The target was a putative quinol monooxygenase from Actinomycetes.

Target sequence: MILITKFHARSNEAAAELRRRLLTTAASVPAETGNLGYEVCELEGRPEILYVVESWQTAVDAAGHVRRMEESGAIAGVLPLLAEPLSTTTLDTIPGERSS

Starting nanobody binder, numbered sequentially along the chain: QVQLVESGGGLVQAGGSLRLSCAASGSISNILSMGWYRQAPGKERELVAAILKNGRIYYADSVKGRFTISRDNAKNTVYLQMNSLKPEDTAVYYCNFFRLPYRGGVPPFQSYWGKGTPVTVSS

Here is the predicted structure of the unmutated complex.
Amino acid sequence: MILITKFHARSNEAAAELRRRLLTTAASVPAETGNLGYEVCELEGRPEILYVVESWQTAVDAAGHVRRMEESGAIAGVLPLLAEPLSTTTLDTIPGERSS
Amino acid sequence: QVQLVESGGGLVQAGGSLRLSCAASGSISNILSMGWYRQAPGKERELVAAILKNGRIYYADSVKGRFTISRDNAKNTVYLQMNSLKPEDTAVYYCNFFRLPYRGGVPPFQSYWGKGTPVTVSS
């Protein structure tokens, strides 16, 4: 399961703060059950727009992460930094044939 | 199906006041923020004011001291009191409710938007 979340910062200062917070999270997320990846990206040409690309083994594992972020107040805490509300795209991986 | 119904926009002279209201037509759980955005012609939509789940309030610098956001959680309603209006405040104002569909659930996060209420401030 893949989650792609857009973080559109309201200013360059907000973008710098978002970057710091997201990189702190990225350092701890690999230890969470079922995490397969957590990458913080900037939109090419628009560094005030950040994307976080997450990969999780199961939907339950991804939900666990989102629950911890909500309960810690991390989601609410970034909302004042944003020019628009968070949006997330949820993708299912199509099973590949590469088990060799 | 939840719909947001906005009211209170219109034409007003500079220095005047308007009060915007936005009510949800159904039950909404786990709201993380309620807020107002505006979009002037040829500009991107910008956040005007927001009130967070924990009661913390944010205002854009351009409206601070002139606009007041408030809410009535029992009625799922958010208000924007706009005082000392300036021609620069002319825009379509949209309300937004931002939520997580169920506590600890997997996204996508949900945004509910009103259709917008035009505000015109003449000089």
């Amino acid at each position: 399961m893949i989650l792609i979340t857009k973080f559109h910062a309201r200013s360059n200062e907000a973008a710098a703060e978002l970057r710091r917070r997201l990189l702190t999270t990225a350092a701890s997320v690999p230890a969470e059950t079922g995490n397969l990846g957590y990458e913080v990206c900037e939109l090419e040409g628009r560094p005030e727009i950040l994307y976080v690309v997450e990969s999780w083994q199961t939907a339950v594992d991804a939900a666990g992460h989102v629950r911890r972020m909500e309960e810690s107040g991390a989601i609410a805490g970034v909302l004042p930094l944003l020019a628009e509300p968070l949006s997330t795209t949820t993708l299912d991986t199509i099973p590949g044939e590469r088990s060799s | 199906q939840v719909q947001l119904v906005e009211s209170g926009g219109g034409l007003v002279q500079a220095g005047g006041s308007l009060r915007l209201s936005c009510a949800a037509s159904g039950s909404i759980s786990n709201i993380l923020s309620m807020g107002w955005y505006r979009q002037a012609p040829g500009k991107e939509r910008e956040l005007v004011a927001a009130i967070l789940k924990n009661g913390r309030i944010y205002y854009a610098d351009s409206v601070k001291g002139r606009f007041t956001i408030s809410r009535d959680n029992a009625k799922n309603t958010v208000y924007l009191q706009m005082n000392s209006l300036k021609p620069e405040d002319t825009a379509v104002y949209y309300c937004n409710f931002f939520r997580l569909p169920y506590r600890g659930g997997v996204p996508p996060f949900q945004s509910y938007w009103g259709k917008g209420t035009p505000v015109t401030v003449s000089s």

All structures and outcomes described here were computed predictions rather than laboratory measurements.

## Candidate 1

The mutations p.Pro101Ala + p.Pro108Leu replaced prolines in the binder's CDR3. Pro108 had rested against target Thr88, while Pro101 had no stable contact.

Predicted affinity rose sharply, and this candidate became the baseline. Neither new residue held the target, but binder Tyr102 now met target Ala63 and hydrogen-bonded to the Arg67 backbone, while binder Pro107 released target Thr88 and Thr90. Removing proline's backbone constraint may have let the loop resettle, though neither mutation could be credited alone.

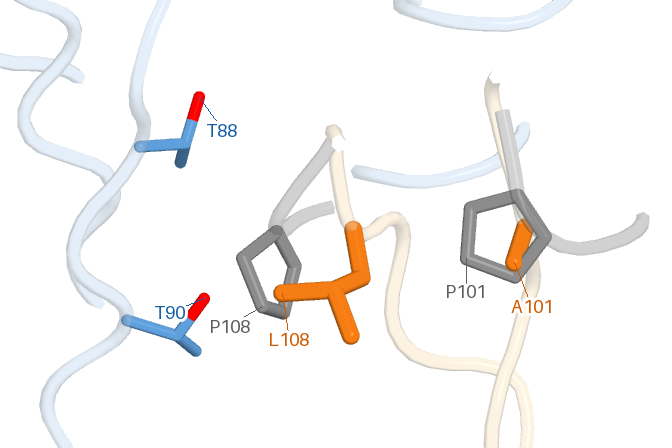
p.Pro101Ala + p.Pro108Leu near target Thr88 and Thr90, with old side chains gray, new ones orange and target residues blue. These views use one predicted model apiece and draw its polar contacts as dashes; a bond that most other predictions lack is treated as absent in the text.

## Candidate 2

In CDR3, p.Leu100Phe replaced a leucine lying against Val66 and Glu70 on a target helix.

The candidate ranked far lower than the baseline. Phenylalanine kept only Val66, and binder Asn30 lost its hydrogen bond to target Glu70. The rigid ring probably fitted this site poorly.

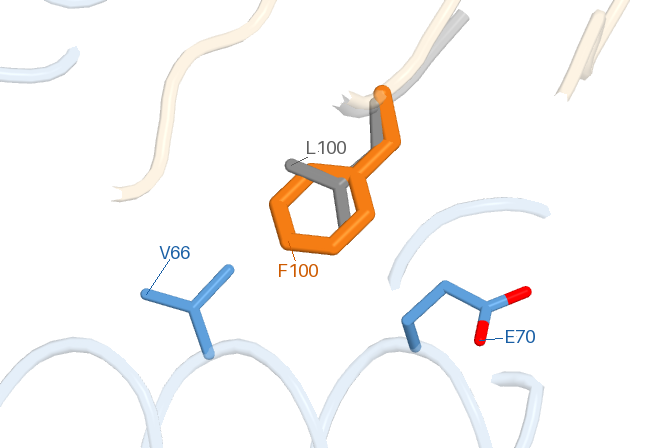
p.Leu100Phe beside target Val66 and Glu70.

## Candidate 3

This candidate carried p.Ser33Ile + p.Val106His. Ser33 in CDR1 had grazed target Leu79, and Val106 in CDR3 had contacted target Met1 and Thr90.

Predicted affinity fell. Isoleucine settled against Leu79 and histidine exchanged Thr90 for Ala59, but binder Lys53 lost its salt bridge to target Glu70, and binder Phe109 left target Leu86. These indirect losses may have outweighed the gains.

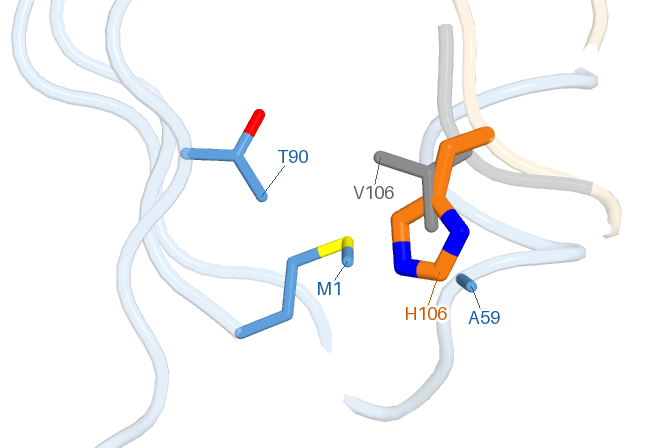
p.Val106His with target Met1, Ala59 and Thr90.

## Candidate 4

The CDR3 mutation p.Ser111Tyr enlarged a residue that had only brushed target Pro85.

A steep fall in predicted affinity followed. Tyrosine contacted target Pro85 and Leu86 and hydrogen-bonded to the latter's backbone, yet binder Phe98 lost Pro85. The added bulk seemingly crowded a well-placed neighbor.

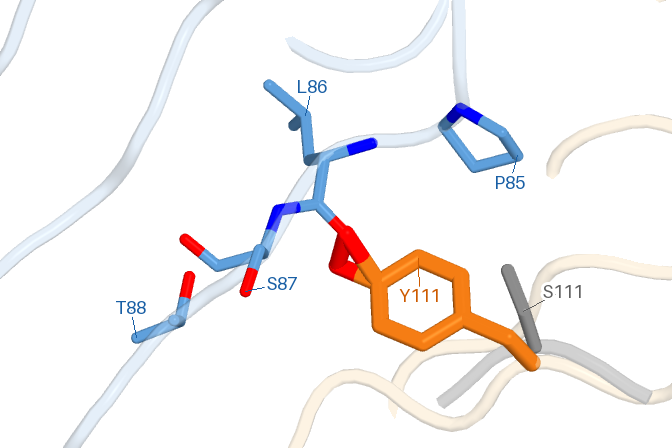
p.Ser111Tyr alongside target Pro85 through Thr88.

## Candidate 5

Next came p.Leu32Met + p.Leu100Ile + p.Phe109His. Leu32 in CDR1 had touched target Glu70; in CDR3, Leu100 had touched target Val66 and Glu70, and Phe109 target Ile75 and Leu86.

This combination ranked much lower. Met32 and Ile100 both reached Ile75, but Ile100 left Glu70, and His109 traded Ile75 for Thr88. A more polar ring may have suited the hydrophobic patch less well, although the mutations' effects were inseparable.

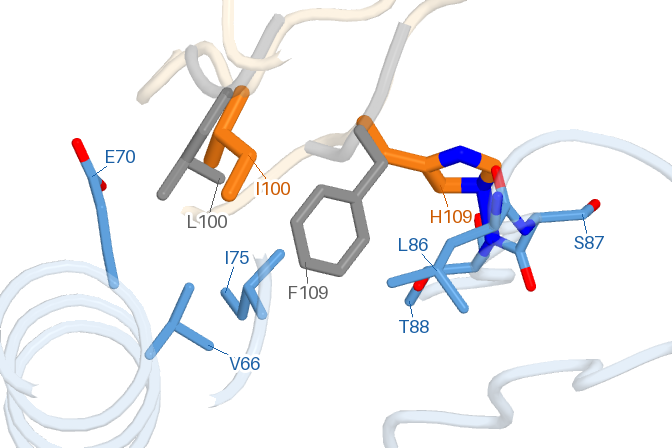
p.Leu100Ile + p.Phe109His among target Val66, Glu70, Ile75, Leu86 and Thr88.

## Candidate 6

In p.Tyr58Asp + p.Gly105Tyr + p.Phe109Leu, the original CDR2 tyrosine had leaned on target Pro80. The CDR3 glycine had skimmed target Ala59 and Ala63, and the phenylalanine had spanned target Ile75 and Leu86.

The candidate ranked lower. Asp58 retained Pro80 and Tyr105 met target Ala59 and Val60, but Leu109 contacted only target Thr88. Uncovering the hydrophobic patch was one plausible cost.

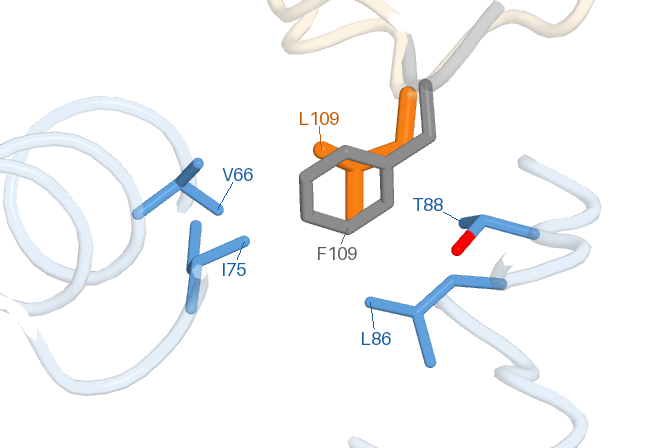
p.Phe109Leu near target Val66, Ile75, Leu86 and Thr88.

## Candidate 7

With p.Ser33Leu, a larger side chain replaced the CDR1 serine at the edge of target Leu79.

Predicted affinity was essentially unchanged, and the baseline stood. Leucine nestled against Leu79, while binder Leu32 lost target Glu70. Extra hydrophobic contact here apparently brought no net benefit.

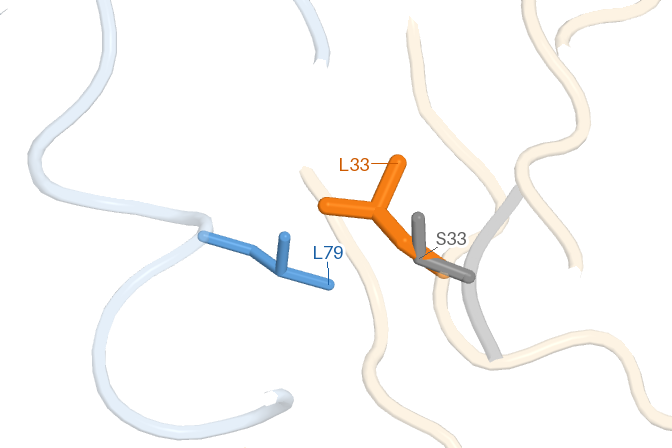
p.Ser33Leu beside target Leu79.

## Candidate 8

The mutations p.Asn54Asp + p.Arg56Thr + p.Tyr58Phe all lay in CDR2. Of the original residues, only Tyr58 had a persistent contact, with target Pro80.

Predicted affinity rose, and all three entered the baseline. Phe58 kept Pro80 and added target Arg10, while Asp54 and Thr56 stayed clear of the target. Losing the hydroxyl or making the loop more negative near Arg10 could have helped, but neither effect was isolated.

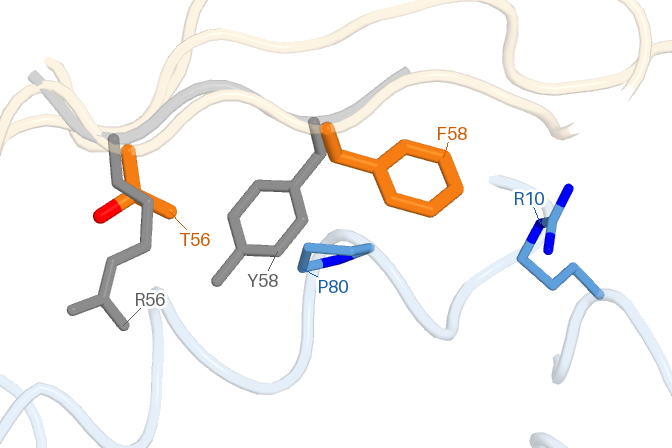
p.Arg56Thr + p.Tyr58Phe with target Arg10 and Pro80.

## Candidate 9

This candidate combined p.Phe58Leu + p.Phe98Lys + p.Leu100Lys. Phe58 had contacted target Arg10 and Pro80; Phe98, in CDR3, had covered target Leu79, Pro85 and Leu86; and Leu100 had met target Val66 and Glu70.

It ranked far lower, and its binding position could not be modelled reliably. Burying charged lysines against largely nonpolar surface would probably have been costly.

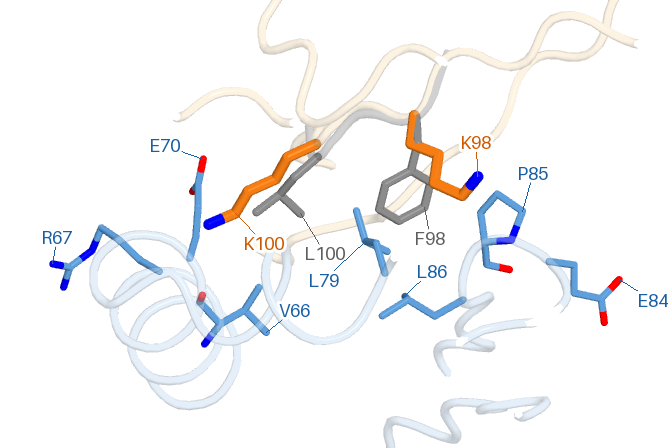
p.Phe98Lys + p.Leu100Lys, laid onto the baseline's pose, near target Val66, Glu70, Leu79, Pro85 and Leu86.

## Candidate 10

The mutation p.Leu100Asn put an amide in place of the leucine adjoining target Val66 and Glu70.

Predicted affinity fell markedly. Asparagine hydrogen-bonded to Glu70 but left Val66, and the salt bridge from binder Lys53 disappeared. Together with the phenylalanine result, this suggested that the site needed both leucine's hydrophobicity and its shape.

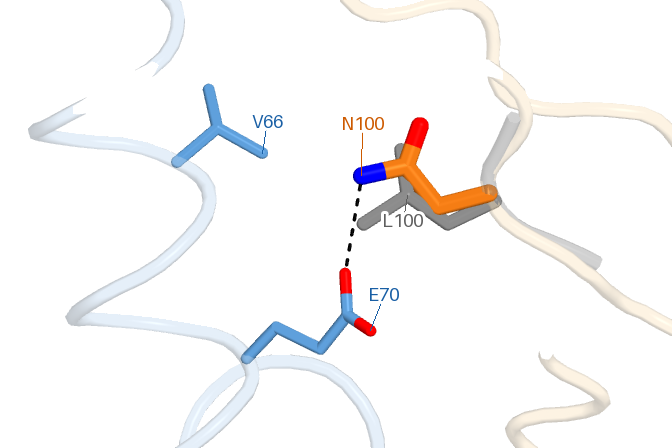
p.Leu100Asn next to target Val66 and Glu70.

## Candidate 11

Before p.Asn30Ser + p.Phe58Asn, the CDR1 asparagine had hydrogen-bonded to target Glu70, and the CDR2 phenylalanine had lain against target Arg10 and Pro80.

The pair ranked lower. Ser30 made no lasting contact and Asn58 kept only Pro80, although the backbone of binder Tyr59 gained a hydrogen bond to Arg10. Either shortened side chain might have been responsible.

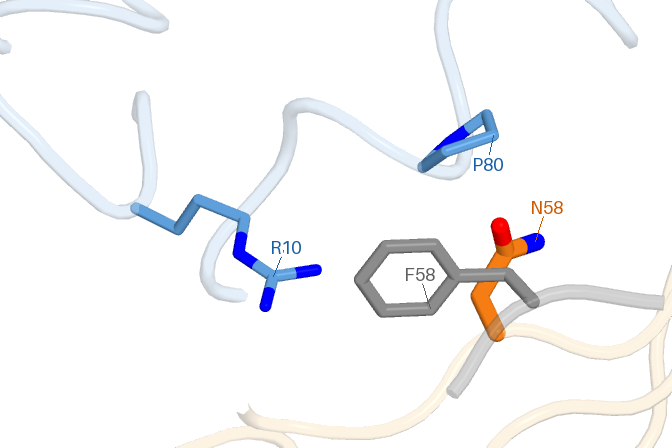
p.Phe58Asn with target Arg10 and Pro80.

## Candidate 12

On its own, p.Phe109Asn removed the CDR3 ring that bridged target Ile75 and Leu86.

Predicted affinity fell. Asparagine left both residues and hydrogen-bonded to target Thr88, which apparently could not replace the hydrophobic contact. The histidine and leucine tried here earlier had also lost Ile75.

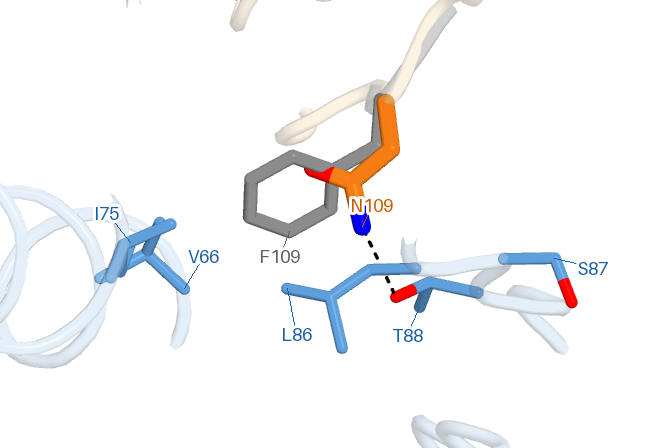
p.Phe109Asn amid target Val66, Ile75, Leu86 and Thr88.

## Candidate 13

CDR3 received p.Phe98Asn + p.Tyr102Thr + p.Ser111Glu. Phe98 had covered target Leu79, Pro85 and Leu86, Tyr102 had touched target Ala63, and Ser111 had just reached Pro85.

The result ranked far below the baseline. Asn98 hydrogen-bonded to the Leu86 backbone but lost Leu79, Thr102 made no stable contact, and Glu111 only skirted the target. Removing both aromatic rings may have cost too much buried surface.

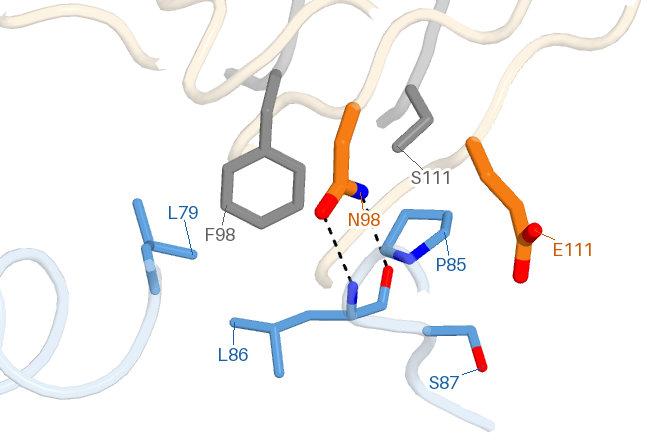
p.Phe98Asn + p.Ser111Glu near target Leu79, Pro85, Leu86 and Ser87.

## Candidate 14

The single mutation p.Phe98Gln replaced the ring over target Leu79, Pro85 and Leu86.

The candidate ranked about level with the baseline, which was retained. Glutamine kept Pro85 and hydrogen-bonded to the Leu86 backbone, while binder Phe58 took up target Leu79. These contacts may have compensated for the missing ring.

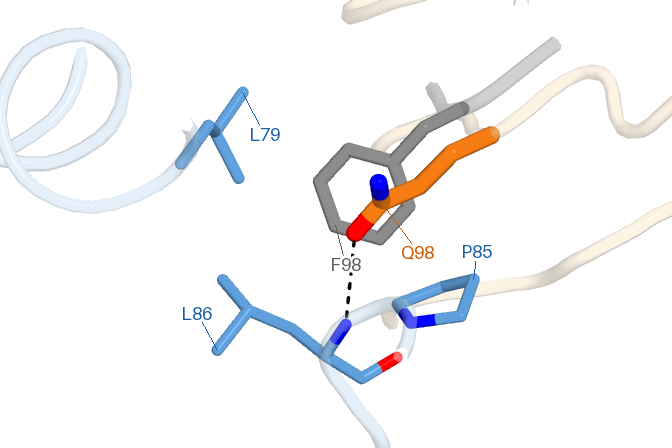
p.Phe98Gln with target Leu79, Pro85 and Leu86.

## Candidate 15

The set p.Phe58Arg + p.Leu100Glu + p.Phe109Val altered residues that had contacted, respectively, target Arg10 and Pro80, Val66 and Glu70, and Ile75 and Leu86.

Predicted affinity fell steeply, and no dependable model of the complex emerged. Like charges may have repelled, since binder Arg58 would have faced target Arg10, and binder Glu100 target Glu70.

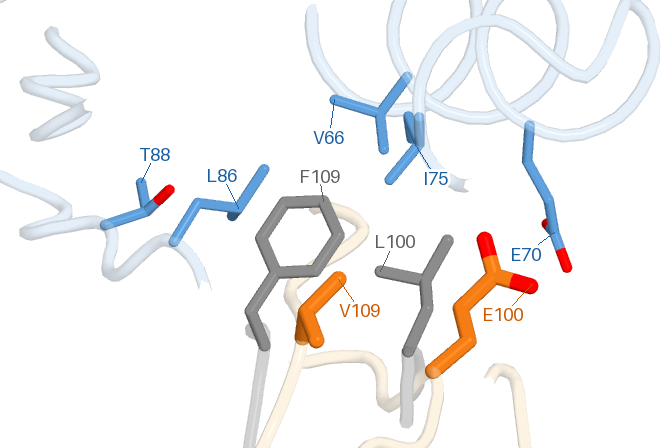
p.Leu100Glu + p.Phe109Val, laid onto the baseline's pose, near target Val66, Glu70, Ile75 and Leu86.

## Candidate 16

With p.Phe98Val, a small branched residue replaced the phenylalanine covering target Leu79, Pro85 and Leu86.

This candidate ranked much lower. Valine reached only Pro85. Hydrophobicity alone seemed insufficient, since valine offered neither phenylalanine's coverage nor glutamine's hydrogen bond.

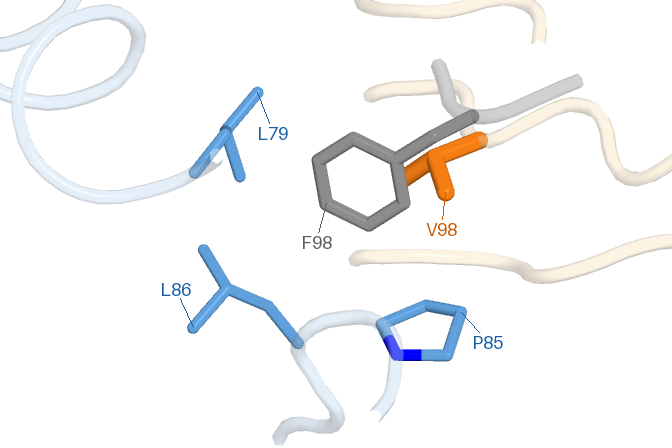
p.Phe98Val by target Leu79, Pro85 and Leu86.

## Candidate 17

The CDR2 mutation p.Ile57Pro changed a residue with no persistent target contact.

Predicted affinity rose, and the proline joined the baseline. It made no contact itself, but binder Phe58 shifted from target Arg10 to Leu79, and the binder's Tyr59 backbone hydrogen-bonded to Arg10. The same shift had accompanied p.Phe98Gln without a gain, so backbone stiffening may also have contributed.

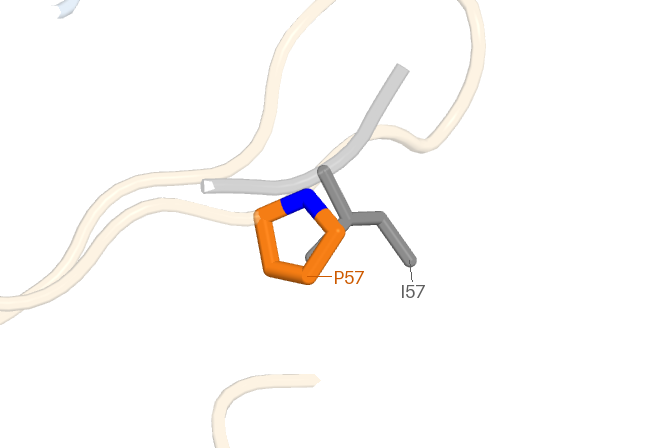
p.Ile57Pro, with no target residue close enough to be drawn.

## Candidate 18

Here p.Val106His appeared alone, replacing the CDR3 valine that touched target Met1 and Thr90.

The ranking barely moved, and the baseline was kept. Histidine again exchanged Thr90 for Ala59, and binder Tyr102 gained a hydrogen bond to target Glu70. This tolerance hinted that the fall in candidate 3 involved p.Ser33Ile, although the baselines differed.

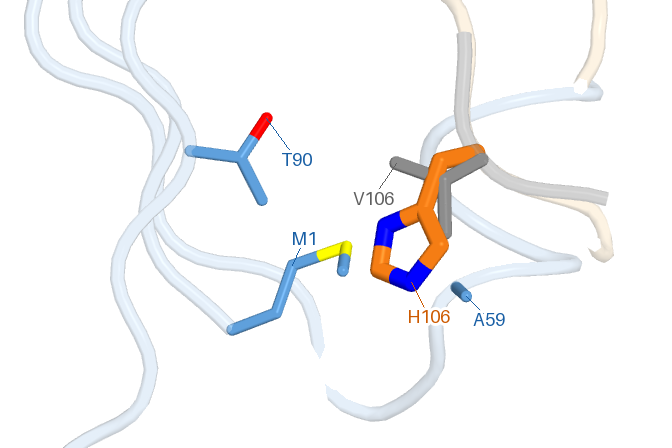
p.Val106His beside target Met1, Ala59 and Thr90.

## The final design

Candidate 17 was the best overall, carrying p.Asn54Asp + p.Arg56Thr + p.Ile57Pro + p.Tyr58Phe + p.Pro101Ala + p.Pro108Leu. It ranked far higher than the starting nanobody, and its interface was predicted with confidence.

Final sequence: QVQLVESGGGLVQAGGSLRLSCAASGSISNILSMGWYRQAPGKERELVAAILKDGTPFYADSVKGRFTISRDNAKNTVYLQMNSLKPEDTAVYYCNFFRLAYRGGVPLFQSYWGKGTPVTVSS

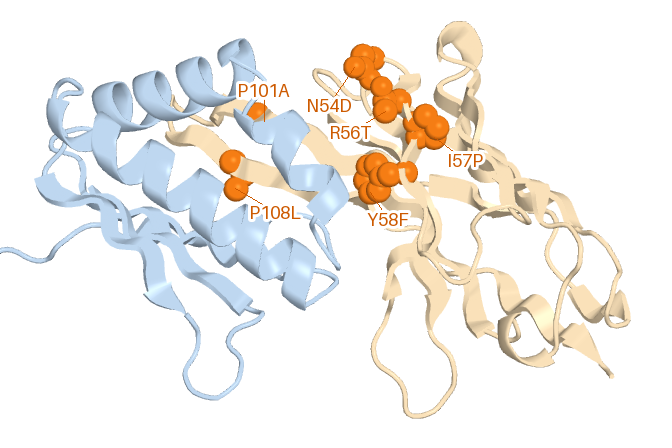
The final complex, with the target pale blue, the binder pale orange and side chains that differ from the start as orange spheres.

## What the predictions favored

The predictions favored a largely hydrophobic CDR3 surface spanning the target's helices and the loop at Pro85 and Leu86. Binder position 100 preferred leucine against target Val66 and Glu70, and position 109 phenylalanine across target Ile75 and Leu86. Position 98 accepted either phenylalanine or a glutamine able to bond to the target backbone, but not valine.

Around this core, the best design placed binder Phe58 against target Leu79 and Pro80, with hydrogen bonds from binder Asn30, Tyr59 and Tyr102 to target Glu70, Arg10 and the Arg67 backbone, respectively. Gains came with changes that probably reshaped the loops: proline at binder position 57, the paired removal of prolines 101 and 108, and the combined CDR2 mutations.

The predictions argued against a bulky ring at binder position 100 or 111, and against trading hydrophobic contact for a hydrogen bond at 100 or 109. Combinations that put charges into the core also fared poorly. Additional contacts alone did not ensure higher predicted affinity, especially when existing ones were displaced.